Scientist: How does an antibody grip a surface where charged groups, which are costly to strip of water, lie among aromatic and aliphatic side chains? That is the problem on ribonuclease E inhibitor RraB, from Bacillales.

Target: MSETIEELRQRESLDLETINALKKEGSNFEKEHYLEHYFFLKTESSIEEIARRLNDMGYDLYEPNLVEEDQQELFMFKVAKKCFIEPDMIFETTKYLTELAIQFGGSASCYDGWETQVIK

Starting Fv: VH: EVQLVESGAEVKKPGASVKVSCKASGYVFNTHFLHWVRQAPGQRLEWMGWIRVRSARKKYSQKFQDRVTITRDTSASTAYMELSSLRSEDTAIYYCAREKAAEENEGEGYSTDALEYWGQGTLVTVSS VL: QSALTQPASVSGSPGQSITISCTGTSSDVANLRSVSWFQQHPGKAPKLMLYDVSYRASGVSSRFSGSKSGNTASLTISGLQAEDEADYYCSSLASTGEWVFGGGTKLTVL

A model of the two together, with the target as the first chain:
Amino acid sequence: MSETIEELRQRESLDLETINALKKEGSNFEKEHYLEHYFFLKTESSIEEIARRLNDMGYDLYEPNLVEEDQQELFMFKVAKKCFIEPDMIFETTKYLTELAIQFGGSASCYDGWETQVIK
Amino acid sequence: EVQLVESGAEVKKPGASVKVSCKASGYVFNTHFLHWVRQAPGQRLEWMGWIRVRSARKKYSQKFQDRVTITRDTSASTAYMELSSLRSEDTAIYYCAREKAAEENEGEGYSTDALEYWGQGTLVTVSS
Amino acid sequence: QSALTQPASVSGSPGQSITISCTGTSSDVANLRSVSWFQQHPGKAPKLMLYDVSYRASGVSSRFSGSKSGNTASLTISGLQAEDEADYYCSSLASTGEWVFGGGTKLTVL
Repeated sequence: MSETIEELRQRESLDLETINALKKEGSNFEKEHYLEHYFFLKTESSIEEIARRLNDMGYDLYEPNLVEEDQQELFMFKVAKKCFIEPDMIFETTKYLTELAIQFGGSASCYDGWETQVIK
Repeated sequence: EVQLVESGAEVKKPGASVKVSCKASGYVFNTHFLHWVRQAPGQRLEWMGWIRVRSARKKYSQKFQDRVTITRDTSASTAYMELSSLRSEDTAIYYCAREKAAEENEGEGYSTDALEYWGQGTLVTVSS
Repeated sequence: QSALTQPASVSGSPGQSITISCTGTSSDVANLRSVSWFQQHPGKAPKLMLYDVSYRASGVSSRFSGSKSGNTASLTISGLQAEDEADYYCSSLASTGEWVFGGGTKLTVL
């Protein structure tokens, strides 16, 4: 129950793309940023399992939104936490969140990346 | 600063299609959700759908799902809304809008399901 | 079946307070989840004033406040000014995942 090598490389490439875009927009990396992470999950059970673990790690949890994809119900679930933006720390975080997505959501794609606001 | 700049006004005949663009700047485009919302003259705002820009996941309004297609081009920092099989009642201003993001100073579990930044709107007129 | 009901118009004099209501009349919006308020001047895009019932958007005056009770959310504008004259829309995230807007309220400052 882990990422493939290709999935890992793609995840880290997207993380770097986001980090580099934040640098291009002039974000102040000496400050903590409030990172929002998105999950798309098929069941409330998957949400509950992920939420419990992330709550214990100090993540802010947001109420899930019902969405629809290809005429099937899907839940969008957002969690957020302050952190410094350093590539190795981001890779470690997104790796863990992807592992939760695989374990409880059934695929790496249930984790849909992160975003944050530019801080000057 | 965050800016959403939409394409120019369009005049279409019934049965045609229209594709409106929304070019984003001032933030990381490959993030957030972009929405399309329309407003017919003298009418309320109507939500048409959203796109999750990173993954291209989409949700469409039930009213429009058979006629609307929302896409994006990350290399151009641009989102698109295409509405097909146009009717006269589709005459409206079409807005793109970006969802609010959480801010460091508001670090609590509040909802950010809100449309914070709006394009200037694109008038689409459908007439014979 | 989503419905958010607003009064068609309200009016007030400069310096007074006014309240605009937004009522969820169908089961999918009755909980008034993620209520936002938008101000729209003629010919302009909507401007986000409040989100999640009571939080002010960046740069919005503290004269604007929001609350919710039962199936009704309220926008209160204190110290009414001429530039507050506009259309006001509420919105909510329905339990179906649809984003729903109210019919709008024209505020007139007399």

Colleague: All structures and outcomes here are computed predictions, not measurements. Numbering is sequential along each chain. Binder residues carry VH or VL, and unprefixed residues are the target's.

Scientist: Is VH Arg98Ser + VH Glu103Ser + VH Gly109Ser + VL Gly97Asn beneficial, detrimental or neutral? Among these CDR3 residues, only VH Glu103 makes a firm contact, with Gln117.

Colleague: Strongly detrimental, by prediction. VL Asn97 reaches Asn65, but VH Ser103 only grazes Gln117, and VH Phe33 leaves Phe40. No single mutation can be blamed.

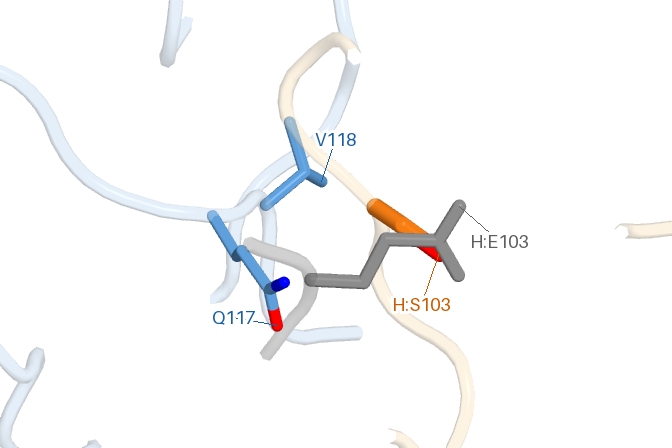
VH Glu103Ser near target Gln117 and Val118, old binder overlaid on the new pose, with the old side chain gray, the new orange and the target blue. Dashes in these pictures mark polar contacts in a single prediction; a bond that most other predictions lack is treated as absent in the text.

Scientist: In CDR-H2, VH Arg57 rests on Phe40, pairs with Glu69 and hydrogen-bonds to Ser109's backbone. How does VH Arg57Leu affect modelled binding strength?

Colleague: Predicted strength decreases. Leucine lies against Phe40 and Leu74, which apparently cannot repay the lost polar bonds.

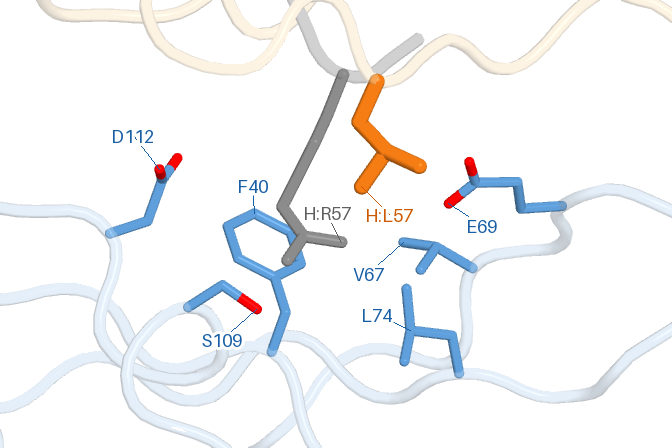
VH Arg57Leu among target Phe40, Glu69, Leu74 and Ser109.

Scientist: If I introduce VH Gly26Thr + VH Thr31Arg + VH Arg52Tyr + VH Arg54Leu, does computed binding go down? These CDR-H1 and CDR-H2 residues respectively brush Glu25, touch Glu115, pair with Asp112 and Glu115, and touch Gly113.

Colleague: Yes, predicted binding drops sharply. No reliable pose emerges, so there are no new contacts to interpret.

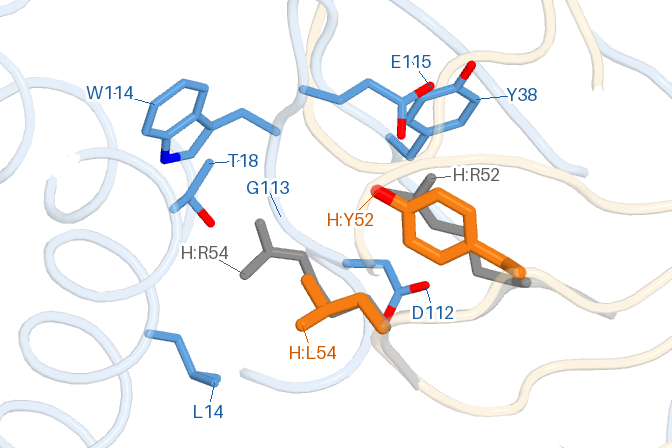
VH Arg52Tyr + VH Arg54Leu overlaid on the earlier pose, near target Asp112, Gly113 and Glu115.

Scientist: VH Arg52 also leans on Tyr38 and bonds to Asp112's backbone. Would VH Arg52Glu alone be expected to raise or lower binding?

Colleague: Lower it, the prediction says. Glutamate touches Phe40 but loses both salt bridges and faces Asp112 with a like charge. This spot probably wants a cation.

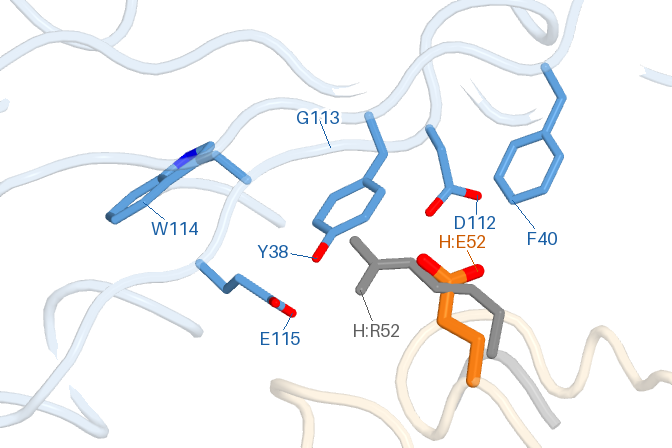
VH Arg52Glu beside target Tyr38, Phe40, Asp112 and Glu115.

Scientist: In CDR-H1, VH Phe33 nestles against Tyr38, Phe40 and Met76. Does VH Phe33Tyr cost us anything?

Colleague: Yes, modelled binding weakens. Of those three contacts only Tyr38 remains, suggesting that a hydroxyl suits this hydrophobic patch poorly.

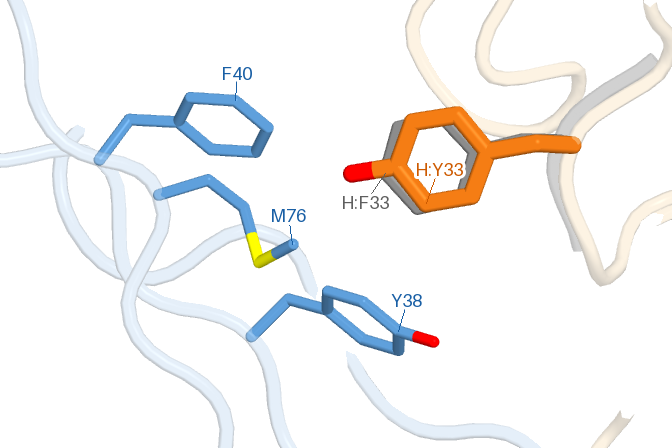
VH Phe33Tyr with target Tyr38, Phe40 and Met76.

Scientist: How would you label VH Arg52Tyr + VH Arg57Tyr + VH Arg98Asn + VL Arg33Lys? The first two arginines hold Asp112, Glu115 and Glu69, and the third has no stable partner. The last, in CDR-L1, bonds to Glu63, Pro64 and Asn65.

Colleague: Strongly detrimental in the prediction, with no dependable pose. Losing the CDR-H2 salt bridges is a plausible cause, though not isolated. The start remains the parent sequence.

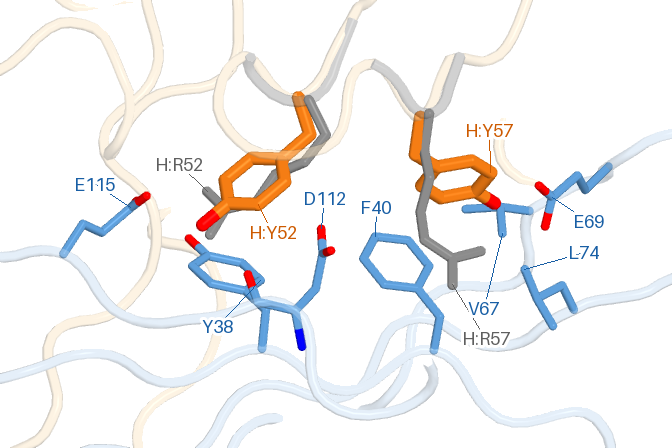
VH Arg52Tyr + VH Arg57Tyr overlaid on the earlier pose, near target Glu69, Asp112 and Glu115.

Scientist: In CDR-H3, VH Asp113 just skims Asn65. What is the impact of VH Asp113His?

Colleague: Predicted binding strength increases, and this becomes the parent sequence. Histidine has no steady partner, but VH Gly109 gains a backbone bond with Glu63 and VH Ala102 meets Tyr62, while VH Thr112 releases Lys78. Removing a negative charge may help the loop settle along this acidic stretch, although VH Glu104 now approaches Asp60.

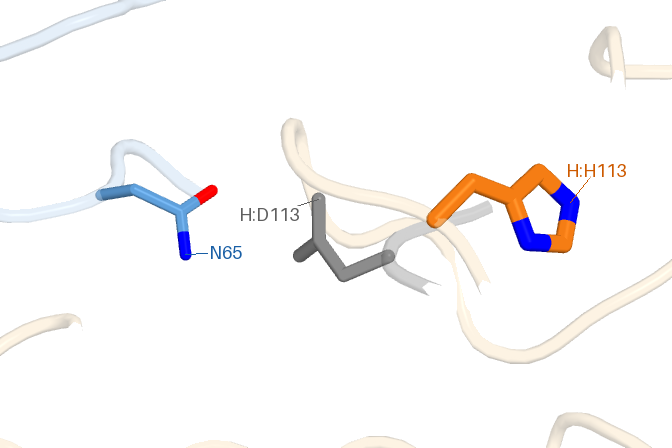
VH Asp113His near target Asn65.

Scientist: Is binding expected to go down with VH His32Asn + VH Glu104Ser + VH Tyr110Lys + VL Thr96Ser? In order, the old residues bond to Glu115, pair with Lys82, rest on Glu63 and graze Leu66.

Colleague: Yes, computed binding drops steeply. VH Asn32 keeps the hydrogen bonds, but the Lys82 salt bridge goes, VH Lys110 hardly reaches Glu63, and VH Ser111 loses its bonds there. These losses may add up.

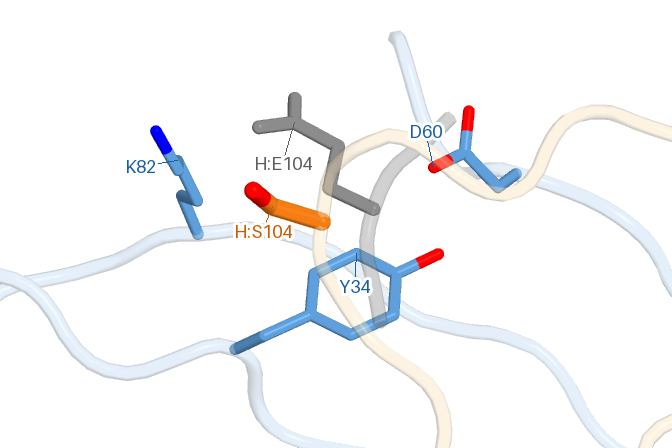
VH Glu104Ser with target Tyr34, Asp60 and Lys82.

Scientist: Would VH Gly26Asn + VH Arg54Val + VH Ser55Lys + VH Ala102Arg raise or lower predicted binding? The glycine skims Glu25, the arginine covers Leu14, Asp112 and Gly113, the serine bonds to Asp112, and the alanine fits against Tyr34, Glu36 and Tyr62.

Colleague: It is expected to lower it greatly. VH Val54 makes little contact, VH Lys55 trades Asp112 for Tyr111's backbone, and VH Arg102 sits near the like-charged Lys78. Any of these could contribute.

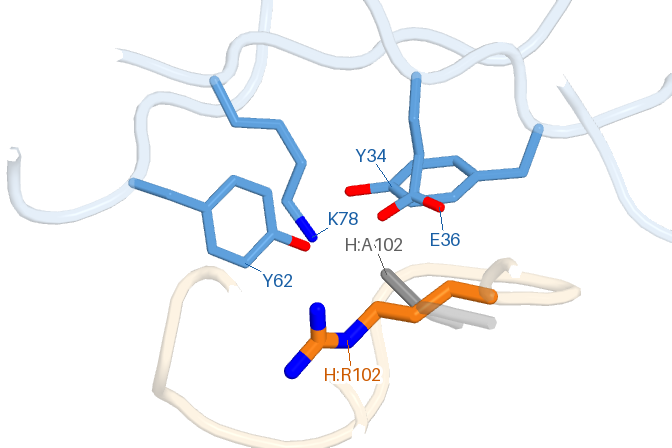
VH Ala102Arg among target Tyr34, Glu36, Tyr62 and Lys78.

Scientist: In CDR-H3, VH Ser111 hydrogen-bonds with Glu63, Asn65 and Lys78, and touches Met76. Is there a cost to VH Ser111Gln?

Colleague: Yes, predicted binding falls. Glutamine holds only Glu63, probably because it is too long for serine's network.

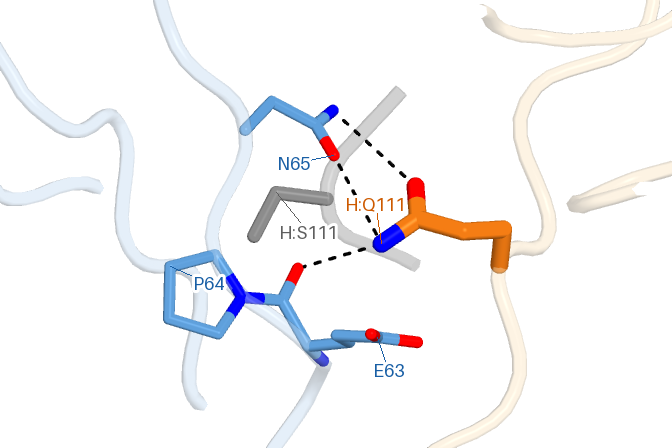
VH Ser111Gln near target Glu63 and Asn65, old binder overlaid on the new pose.

Scientist: And VH Ser111Trp, replacing that same serine: beneficial, detrimental or neutral?

Colleague: Detrimental, as modelled. Tryptophan merely brushes Tyr62, seemingly offering nothing in return for the lost bonds.

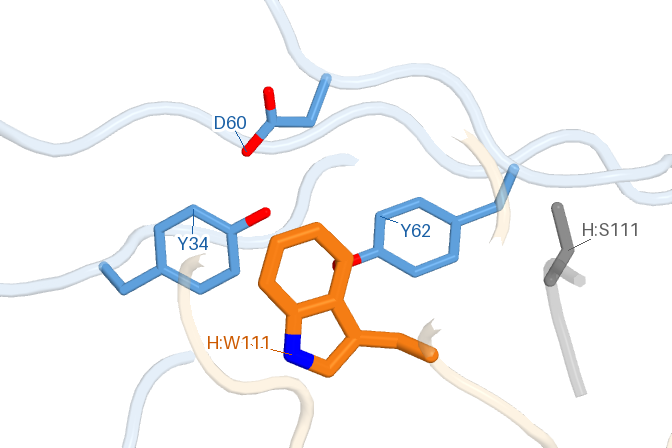
VH Ser111Trp near target Asp60 and Tyr62, old binder overlaid on the new pose.

Scientist: What does VH Tyr27Phe + VH Phe33Met + VH Ala101Ser + VH Ser111Arg do to modelled binding? The tyrosine grazes Glu25, the phenylalanine fills the hydrophobic patch, the alanine touches Gln117, and the serine holds that network.

Colleague: Predicted strength increases, making this the parent sequence. VH Arg111 pairs with Asp60, lies on Tyr62 and forms backbone bonds with Leu61 and Glu63. VH Met33 retains Tyr38 and Met76, VH Ser101 retains Gln117, and VH Phe27 stays peripheral. Salt bridges also join VH Arg54 to Glu17 and VH Glu99 to Lys78. Arginine may compensate through a charge that glutamine and tryptophan lack, but its contribution isn't isolated.

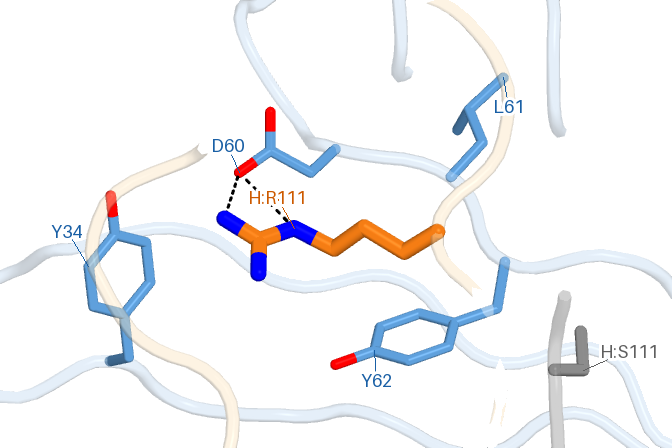
VH Ser111Arg near target Asp60, Leu61 and Tyr62, old binder overlaid on the new pose.

Scientist: If I introduce VH Thr31Lys + VH Tyr110Gly + VL Ser34Asn + VL Ser95Leu, does computed binding drop? Respectively, these touch Thr18 and Glu115, cover Leu61 through Glu63, bond to Glu63 and skim Leu66.

Colleague: Yes, a large drop is predicted. VH Lys31 bonds to Thr18, but VH Gly110 gives up the aromatic packing and VL Asn34 loses Glu63. A looser hold on that loop may be responsible.

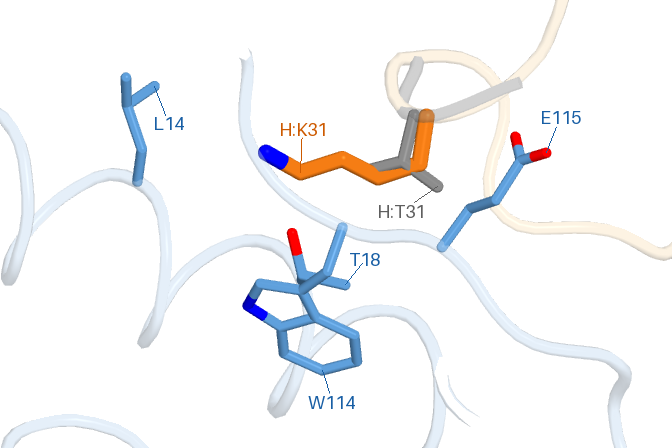
VH Thr31Lys beside target Thr18 and Glu115.

Scientist: VH Phe27 only brushes Glu25 and Val118. Would VH Phe27Ser be expected to raise or lower binding?

Colleague: Lower it, by prediction. Serine brushes the same residues, so direct contacts don't explain it. The ring may support the loops, since VH Trp50 loses Met76 and VH Arg54 loses Glu17.

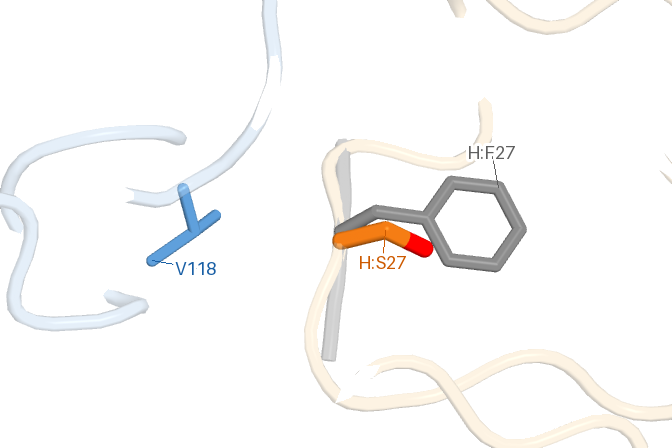
VH Phe27Ser near target Val118.

Scientist: In CDR-L3, VL Thr96 grazes Leu66. Does VL Thr96Val cost anything?

Colleague: No, predicted binding roughly holds. Valine only skims Leu66 and Glu69, probably too lightly to matter. The parent sequence keeps threonine.

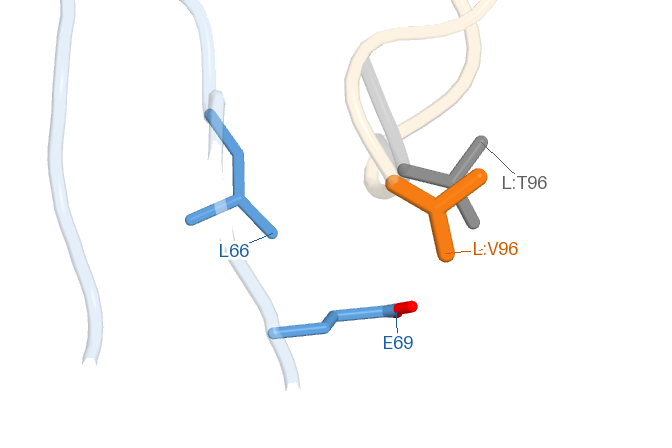
VL Thr96Val near target Leu66 and Glu69.

Scientist: Which design comes out best?

Colleague: The variant carrying VH Tyr27Phe + VH Phe33Met + VH Ala101Ser + VH Ser111Arg + VH Asp113His. It is predicted to bind far better than the start, with a confidently modelled interface.

Final Fv: VH: EVQLVESGAEVKKPGASVKVSCKASGFVFNTHMLHWVRQAPGQRLEWMGWIRVRSARKKYSQKFQDRVTITRDTSASTAYMELSSLRSEDTAIYYCAREKSAEENEGEGYRTHALEYWGQGTLVTVSS VL: QSALTQPASVSGSPGQSITISCTGTSSDVANLRSVSWFQQHPGKAPKLMLYDVSYRASGVSSRFSGSKSGNTASLTISGLQAEDEADYYCSSLASTGEWVFGGGTKLTVL

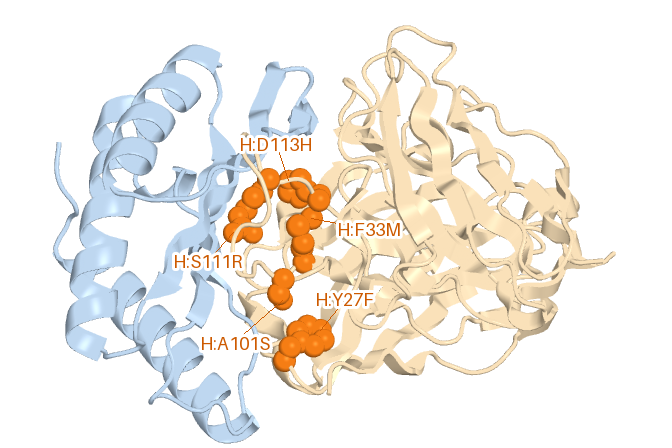
The final complex, target pale blue and binder pale orange, with side chains that differ from the start as orange spheres.

Scientist: So what does this target want?

Colleague: The predictions favor arginines facing its acids: VH Arg52 and VH Arg57 around Asp112, VH Arg54 at Glu17, and VH Arg111 at Asp60. They favor hydrophobic VH Met33 and VH Trp50 over Tyr38, Phe40 and Met76, an aromatic ring at VH 27, and histidine over aspartate at VH 113. VH Tyr110 and VL Ser34 appear to secure the loop around Glu63.

They disfavor glutamate at VH 52, leucine at VH 57, tyrosine at VH 33, and glutamine or tryptophan at VH 111. Positive charge probably needs careful placement too: Lys78 and Lys82 pair with VH Glu99 and VH Glu104, and nearby VH 102 seems best kept small and uncharged.